Side-chain replacements in a nanobody against a DUF4258 protein

The target is a bacterial DUF4258 domain-containing protein.

Target sequence: MQYRDLIYRIHARQSMFTRSISDECVEHILQHGEAIEDYPHAFPFSAKLLLGRCNERPIHVVAAENRGKQQVIVITAYEPTIDKWEPDMKTRRKHS

Starting nanobody, numbered sequentially and not by an antibody scheme: EVQVVESGGGLVQPGGSLRLSCAASGFDDYFFIARIGWYRQAPGNQHERVAIIKADGSTDYPDSVKGRFTISRDNAKNTGYLQMNSLKSEDTAVYYCATLLNEFGEGDSEYWGQGTQVTVSS

A model of the two together, with the target as the first chain:
């Protein structure tokens, strides 16, 4: 994602603090992460789920993009777990 | 605080249709991150999930309602819907809407409405 402004929602800041996810980690994933899910009907702006790694930790970032103002809004960030994700951390597990 | 309100319940004859609405207010985040679920409970029974719609728009239904019920959402209005067609007496229950924050690792917050009565009777 390209942006002039990076905005964090309060929920994203709380999650990053709780899970020890740095601003640098999130910025890295926004620049270099893989888009693994798309949410074109998110409102007011479309959003994506991005996967990246920070110090060998898999990290998910959910972010919306206001392309008109070159803004990215970080909605949340967290470390995916194998109870909900396959080992590649980009495929949701089927429940058994 | 998040509040969830159901509407659209009532009395209908077998074979009829109803559309339920689920309005969420006070939601600080982007609404799409919440799953919307419809659940029902008849007297003496446990809650039964009858529809869910996820953040990506994908849906799931149990066999008991598949093909008759359709869940949808309008993220601009913070609202979910349940279209119920070909209603049967077995569909008589209190219907509850829930908005669930459990898809992205953001905890287990659940916001439930008080329910709306659906009665299918001749």

All structures and effects described here are computed predictions, and none has been confirmed by experiment.

1. The first design combines I36A in CDR1 with E106D in CDR3. The binder's Ile36 has no steady contact with the target, while Glu106 rests against target His11. The pair is predicted to be strongly deleterious, and the starting nanobody remains the working design. No reliable pose emerges, so the loss cannot be traced to either replacement.

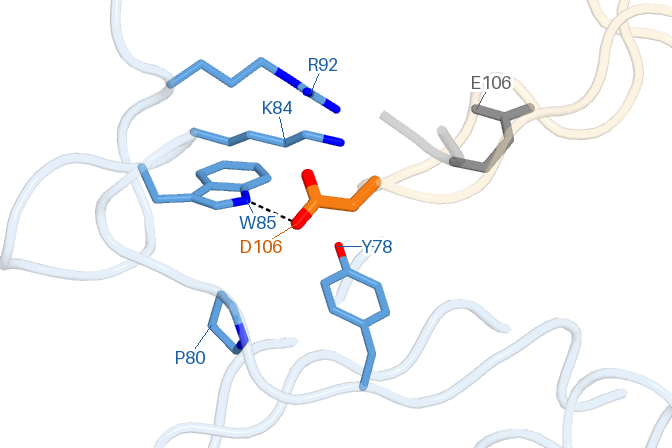
E106D near target Tyr78, Lys84 and Arg92, with the previous binder laid onto the new pose, the old side chain gray, the new one orange and target residues blue. Only one of the repeated predictions is pictured each time, with dashes for its possible hydrogen bonds; the text counts only contacts that most of the models share.

2. D28E in CDR1 is paired with N102F in CDR3. Asp28 has no consistent partner, and Asn102 makes a backbone hydrogen bond with target Lys84. Predicted affinity decreases. Phe102 lies against target Lys84 and Arg92, and Glu28 grazes Arg9, Ile10 and His11. Contacts lost elsewhere, including the bond from Gly105 to target Arg19, may outweigh the new packing.

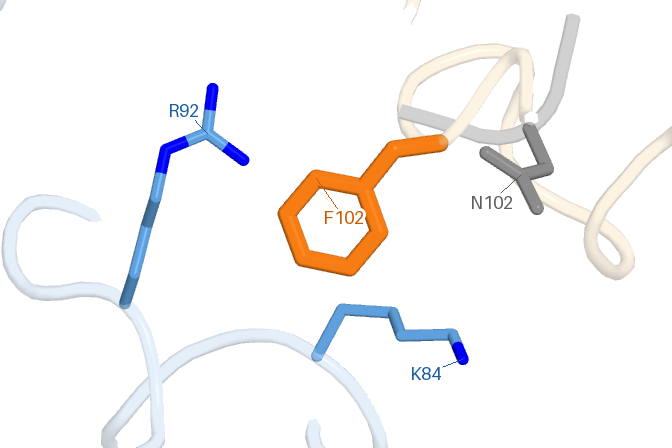
N102F beside target Lys84 and Arg92.

3. D56S replaces a CDR2 aspartate that lies against target Tyr39. The replacement is predicted to be beneficial and enters the working design. Ser56 only brushes Tyr39, while the binder's Tyr30 gains contact with target Arg9 and Glu106 leaves His11. A small neutral side chain may be easier to accommodate beside the aromatic ring than a carboxylate, although the contacts do not settle the cause.

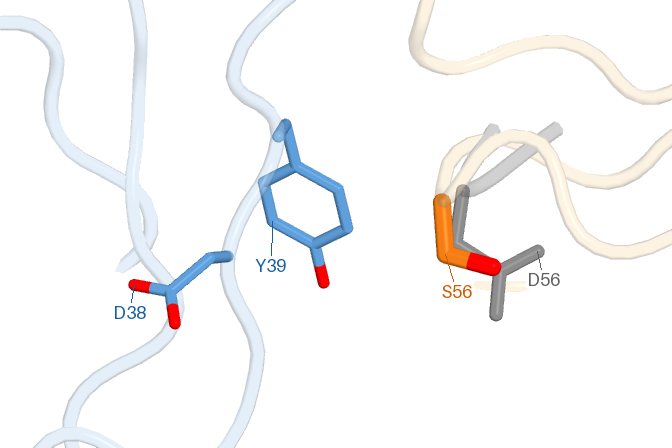
D56S beside target Asp38 and Tyr39.

4. In CDR1, Y30T replaces a tyrosine that touches target Arg9, Pro44 and Ile75. This is expected to hurt considerably. Thr30 retains only Ile75, probably because its short, branched side chain cannot span the surface that the ring covers. New contacts from Asp29 to target Arg9 and from Glu106 to target Arg19 do not compensate.

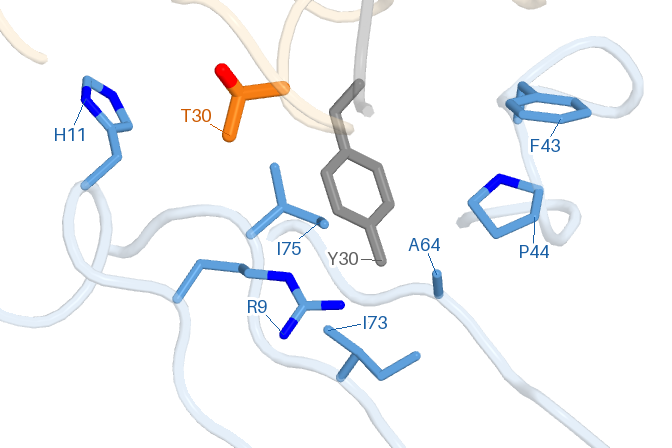
Y30T among target Arg9, Pro44 and Ile75.

5. F104T alters the CDR3 phenylalanine nestled against target Tyr39, Val62 and Tyr78. Predicted affinity decreases sharply. Thr104 reaches only Tyr78, the pose shifts, and the binder's Tyr30 loses its usual partners. The phenyl ring appears to hold the nanobody in position by filling this hydrophobic patch.

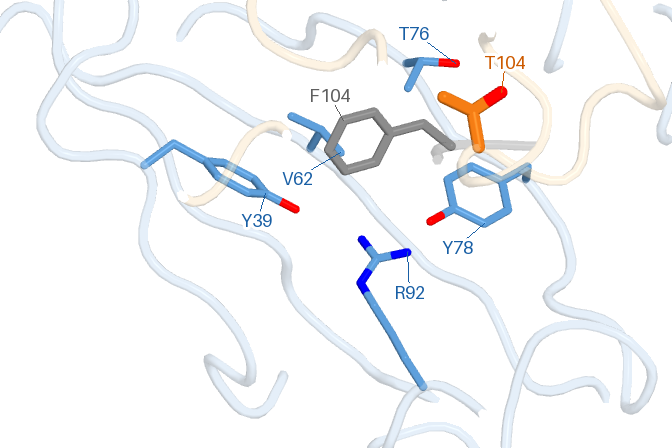
F104T among target Tyr39, Val62 and Tyr78.

6. This design joins I33L in CDR1 to G105V in CDR3. Ile33 makes glancing contact with target Ile75, and Gly105 has a backbone hydrogen bond with target Arg19. Together the replacements are predicted to destabilize the complex greatly. Leu33 meets target Tyr39 and Val62, and Val105 keeps the backbone bond, but Tyr30 loses its hold on target Arg9, Pro44 and Ile75. Either replacement could be creating new packing at the expense of more valuable contacts.

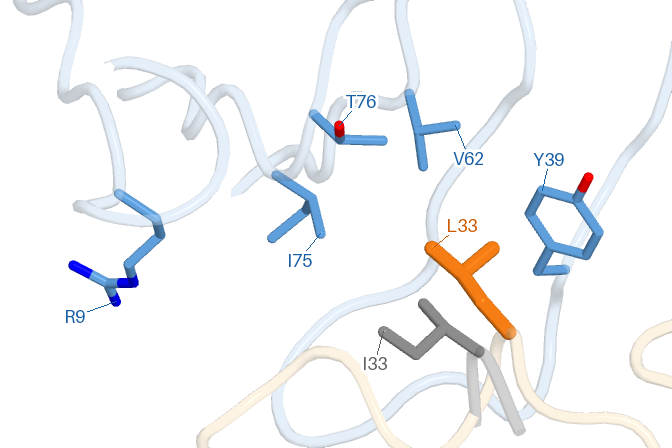
I33L near target Tyr39, Val62 and Ile75.

7. Y30Q puts a flexible amide in place of the ring that contacts target Arg9, Pro44 and Ile75. The predicted effect is strongly deleterious. The nanobody cannot be placed with confidence, so new contacts are unknown. Glutamine plausibly lacks the broad, flat surface that this site favors.

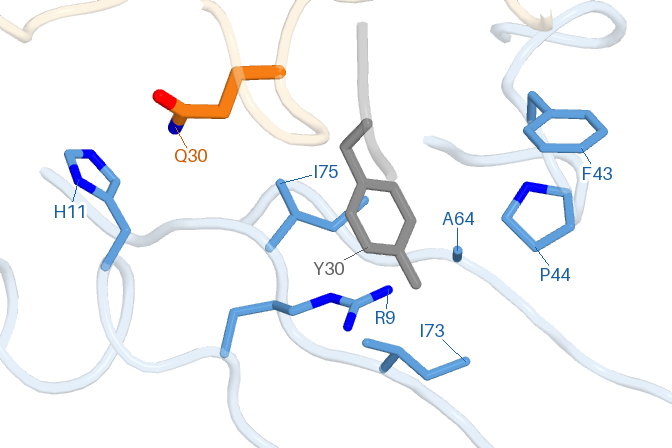
Y30Q with target Arg9, Pro44 and Ile75.

8. Y30L offers an aliphatic side chain to the same partners of Tyr30. Predicted affinity decreases steeply. Leu30 settles against target His11 instead of Arg9, Pro44 and Ile75, which suggests that hydrophobicity cannot substitute for the shape and reach of tyrosine.

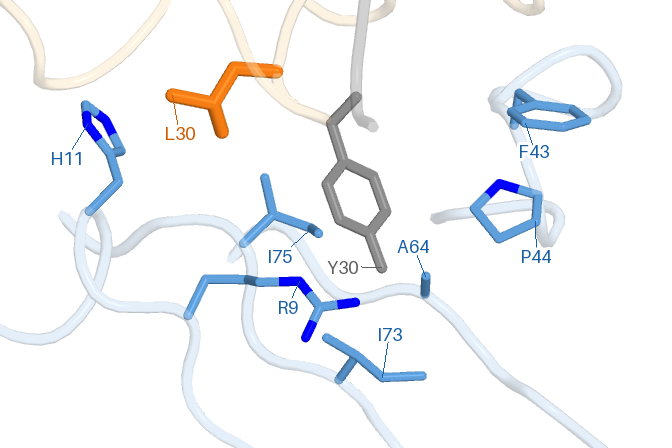
Y30L with target Arg9, His11, Pro44 and Ile75.

9. F104W enlarges the ring that sits against target Tyr39, Val62 and Tyr78. It is expected to hurt badly. No dependable pose is available to show why, but the indole may be too bulky for a site that accommodates a phenyl group.

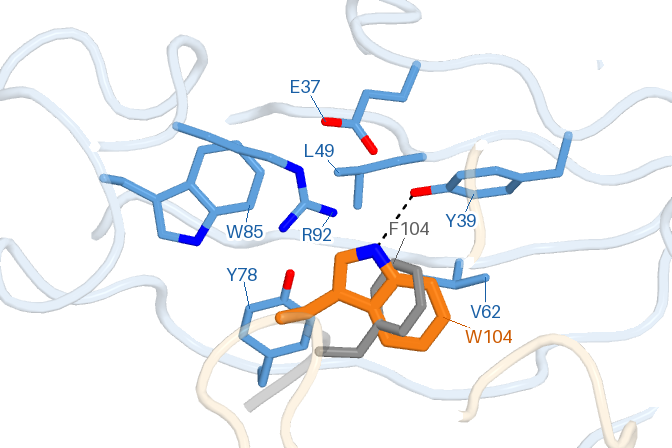
F104W with target Tyr39, Leu49, Val62 and Tyr78.

10. A55Y in CDR2 accompanies F104I. Both original residues touch target Tyr39, and Phe104 also meets Val62 and Tyr78. The combination is predicted to destabilize the complex severely, and its pose is uncertain. Tyr55 might crowd the interface, or Ile104 might fill the aromatic site poorly, but their effects cannot be separated.

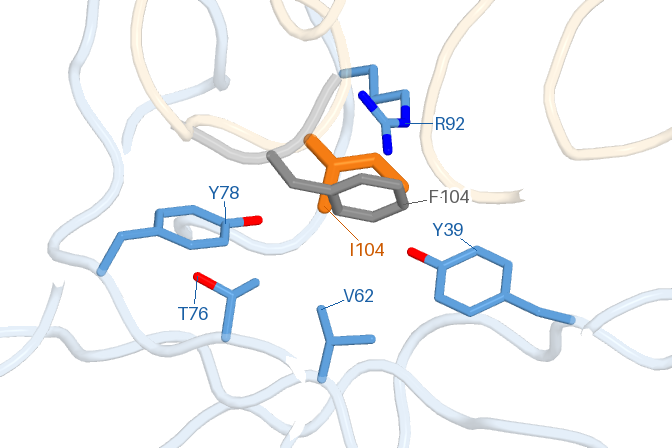
F104I with target Tyr39, Val62 and Tyr78.

11. D28P is combined with E106F. In the working design, Asp28 forms a salt bridge with target Arg9, while Glu106 has no steady partner. Predicted affinity increases, and both replacements are carried forward. Pro28 makes no lasting contact, whereas Phe106 lies across target His11, Ile75 and Thr76. Backbone hydrogen bonds appear from Phe104 to target Thr76 and from Gly105 to target His11, as the one from Glu103 to target Arg92 disappears. The added aromatic packing is a plausible cause, though proline may also contribute by stiffening CDR1.

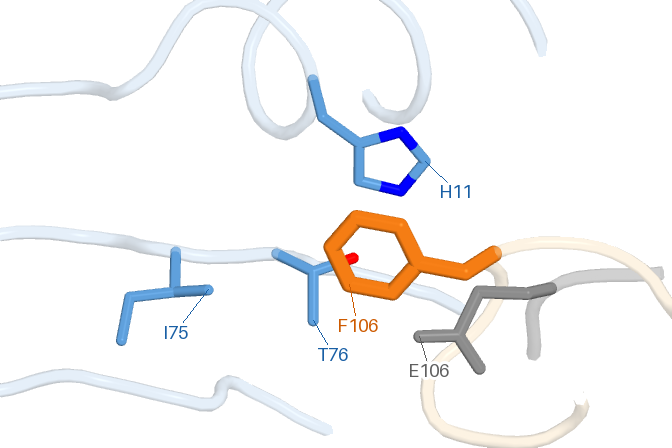
E106F beside target His11, Ile75 and Thr76.

12. F32L and F106N remove two rings. Phe32 in CDR1 contacts target Tyr39, Ala42, Ala47 and Ile75, while Phe106 covers target His11, Ile75 and Thr76. This design is predicted to be highly deleterious. In a shifted pose, Leu32 meets target Tyr39, His41 and Ala42, Asn106 merely skims Tyr78 and Lys84, and the binder's Ala55 and Ser56 leave Tyr39. Neither new side chain reaches target Ile75, so both may share in the loss.

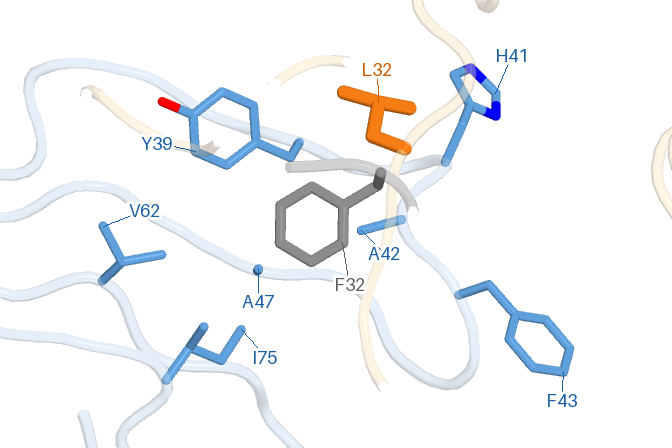
F32L among target Tyr39, His41, Ala42 and Ile75.

13. D29W replaces the CDR1 aspartate that now forms a salt bridge with target Arg9. The replacement is expected to hurt. Trp29 scarcely reaches Arg9, and Gly105 loses its bond to target His11. Removal of the charge pair is the likely cost, with little packing gained in return.

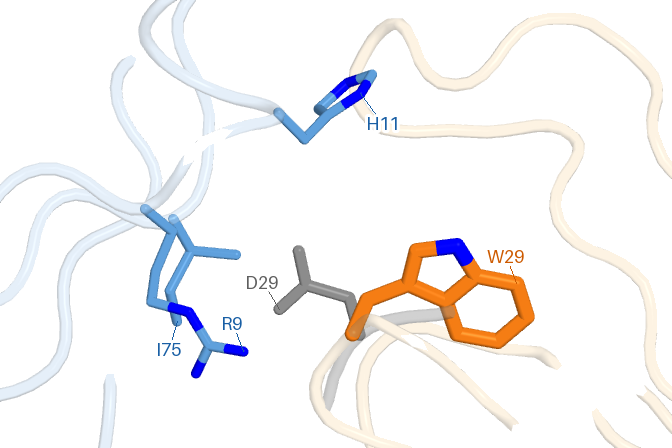
D29W near target Arg9, His11 and Ile75.

14. D29E lengthens that same acidic partner of target Arg9 by one methylene group. It is predicted to stabilize the complex and joins the working design. Glu29 keeps the salt bridge, perhaps with better geometry. The bond from Gly105 to target His11 is lost here too, which points to charge as the more important difference from tryptophan.

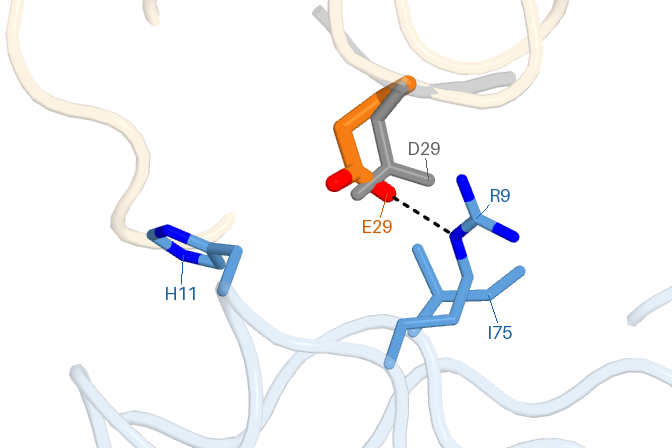
D29E near target Arg9, His11 and Ile75.

15. F32A trims away the ring that contacts target Tyr39, Ala42, Ala47 and Ile75. A large decrease in predicted affinity follows, with no trustworthy pose. A methyl group presumably leaves this hydrophobic site largely empty. Because the replacement stands alone, it shows that Phe32 matters to the prediction in its own right.

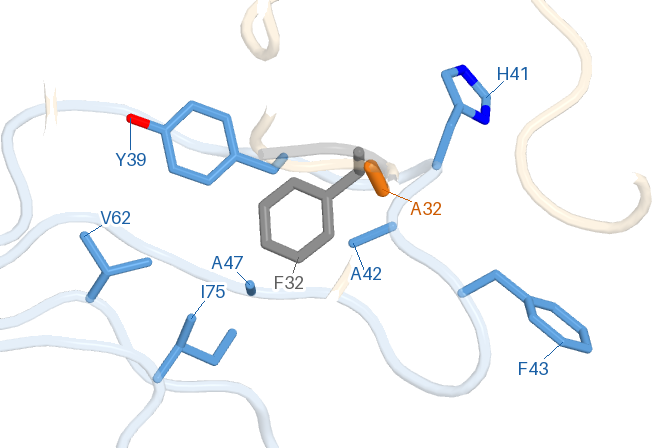
F32A with target Tyr39, Ala42, Ala47 and Ile75.

16. Y30L returns in the updated working design, where Tyr30 hydrogen-bonds to target Arg9 as well as lying against Arg9, Pro44 and Ile75. It is again predicted to be strongly deleterious. Leu30 moves to target His11, and the binder's Phe104 loses contact with Tyr39 and Val62. The intervening replacements do not appear to relieve the dependence on tyrosine.

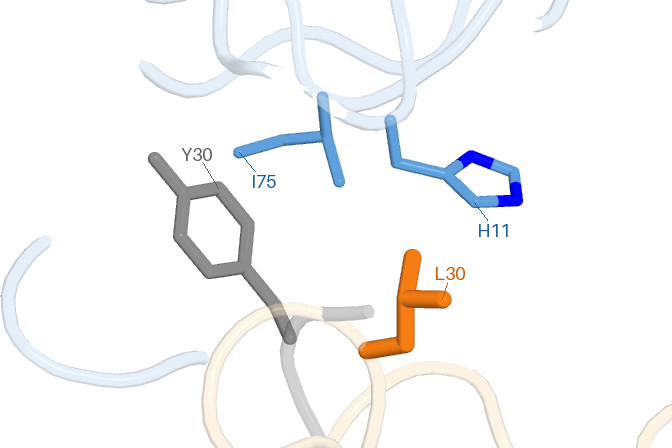
Y30L near target His11 and Ile75, with the previous binder laid onto the new pose.

17. F32R introduces a positive charge where phenylalanine meets target Tyr39, Ala42, Ala47 and Ile75. It is expected to hurt greatly. No reliable arrangement is found, but burying a guanidinium group among these largely nonpolar residues would probably be costly.

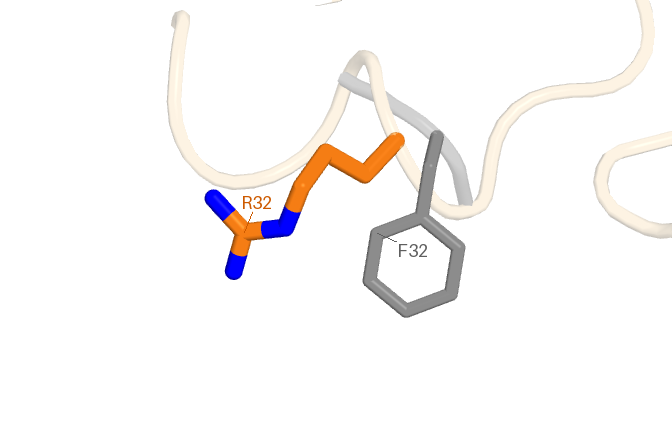
F32R, with the previous binder laid onto the new pose.

The best design overall carries D28P, D29E, D56S and E106F. Its interface is modelled with confidence, and its predicted affinity is far higher than that of the starting nanobody.

Final sequence: EVQVVESGGGLVQPGGSLRLSCAASGFPEYFFIARIGWYRQAPGNQHERVAIIKASGSTDYPDSVKGRFTISRDNAKNTGYLQMNSLKSEDTAVYYCATLLNEFGFGDSEYWGQGTQVTVSS

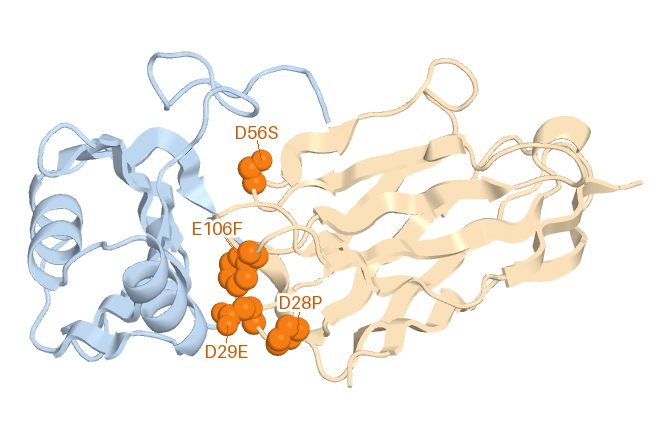
The whole final complex, with the target pale blue, the binder pale orange and the side chains that differ from the start as orange spheres.

The predictions favor a binder that presents aromatic rings to the target's hydrophobic surface. Tyr30 spans target Arg9, Pro44 and Ile75, Phe32 fits among Tyr39, Ala42, Ala47 and Ile75, and Phe104 occupies the patch formed by Tyr39, Val62 and Tyr78. Phe106 extends this packing to target His11, Ile75 and Thr76, although its predicted benefit is seen only together with Pro28.

Around these rings, the predictions favor an acid at binder position 29 to pair with target Arg9, preferably glutamate, and a small neutral serine over aspartate at position 56 beside target Tyr39. They disfavor nonaromatic replacements at positions 30, 32 and 104, a larger ring at 104, and added contacts that come at the price of displacing Tyr30.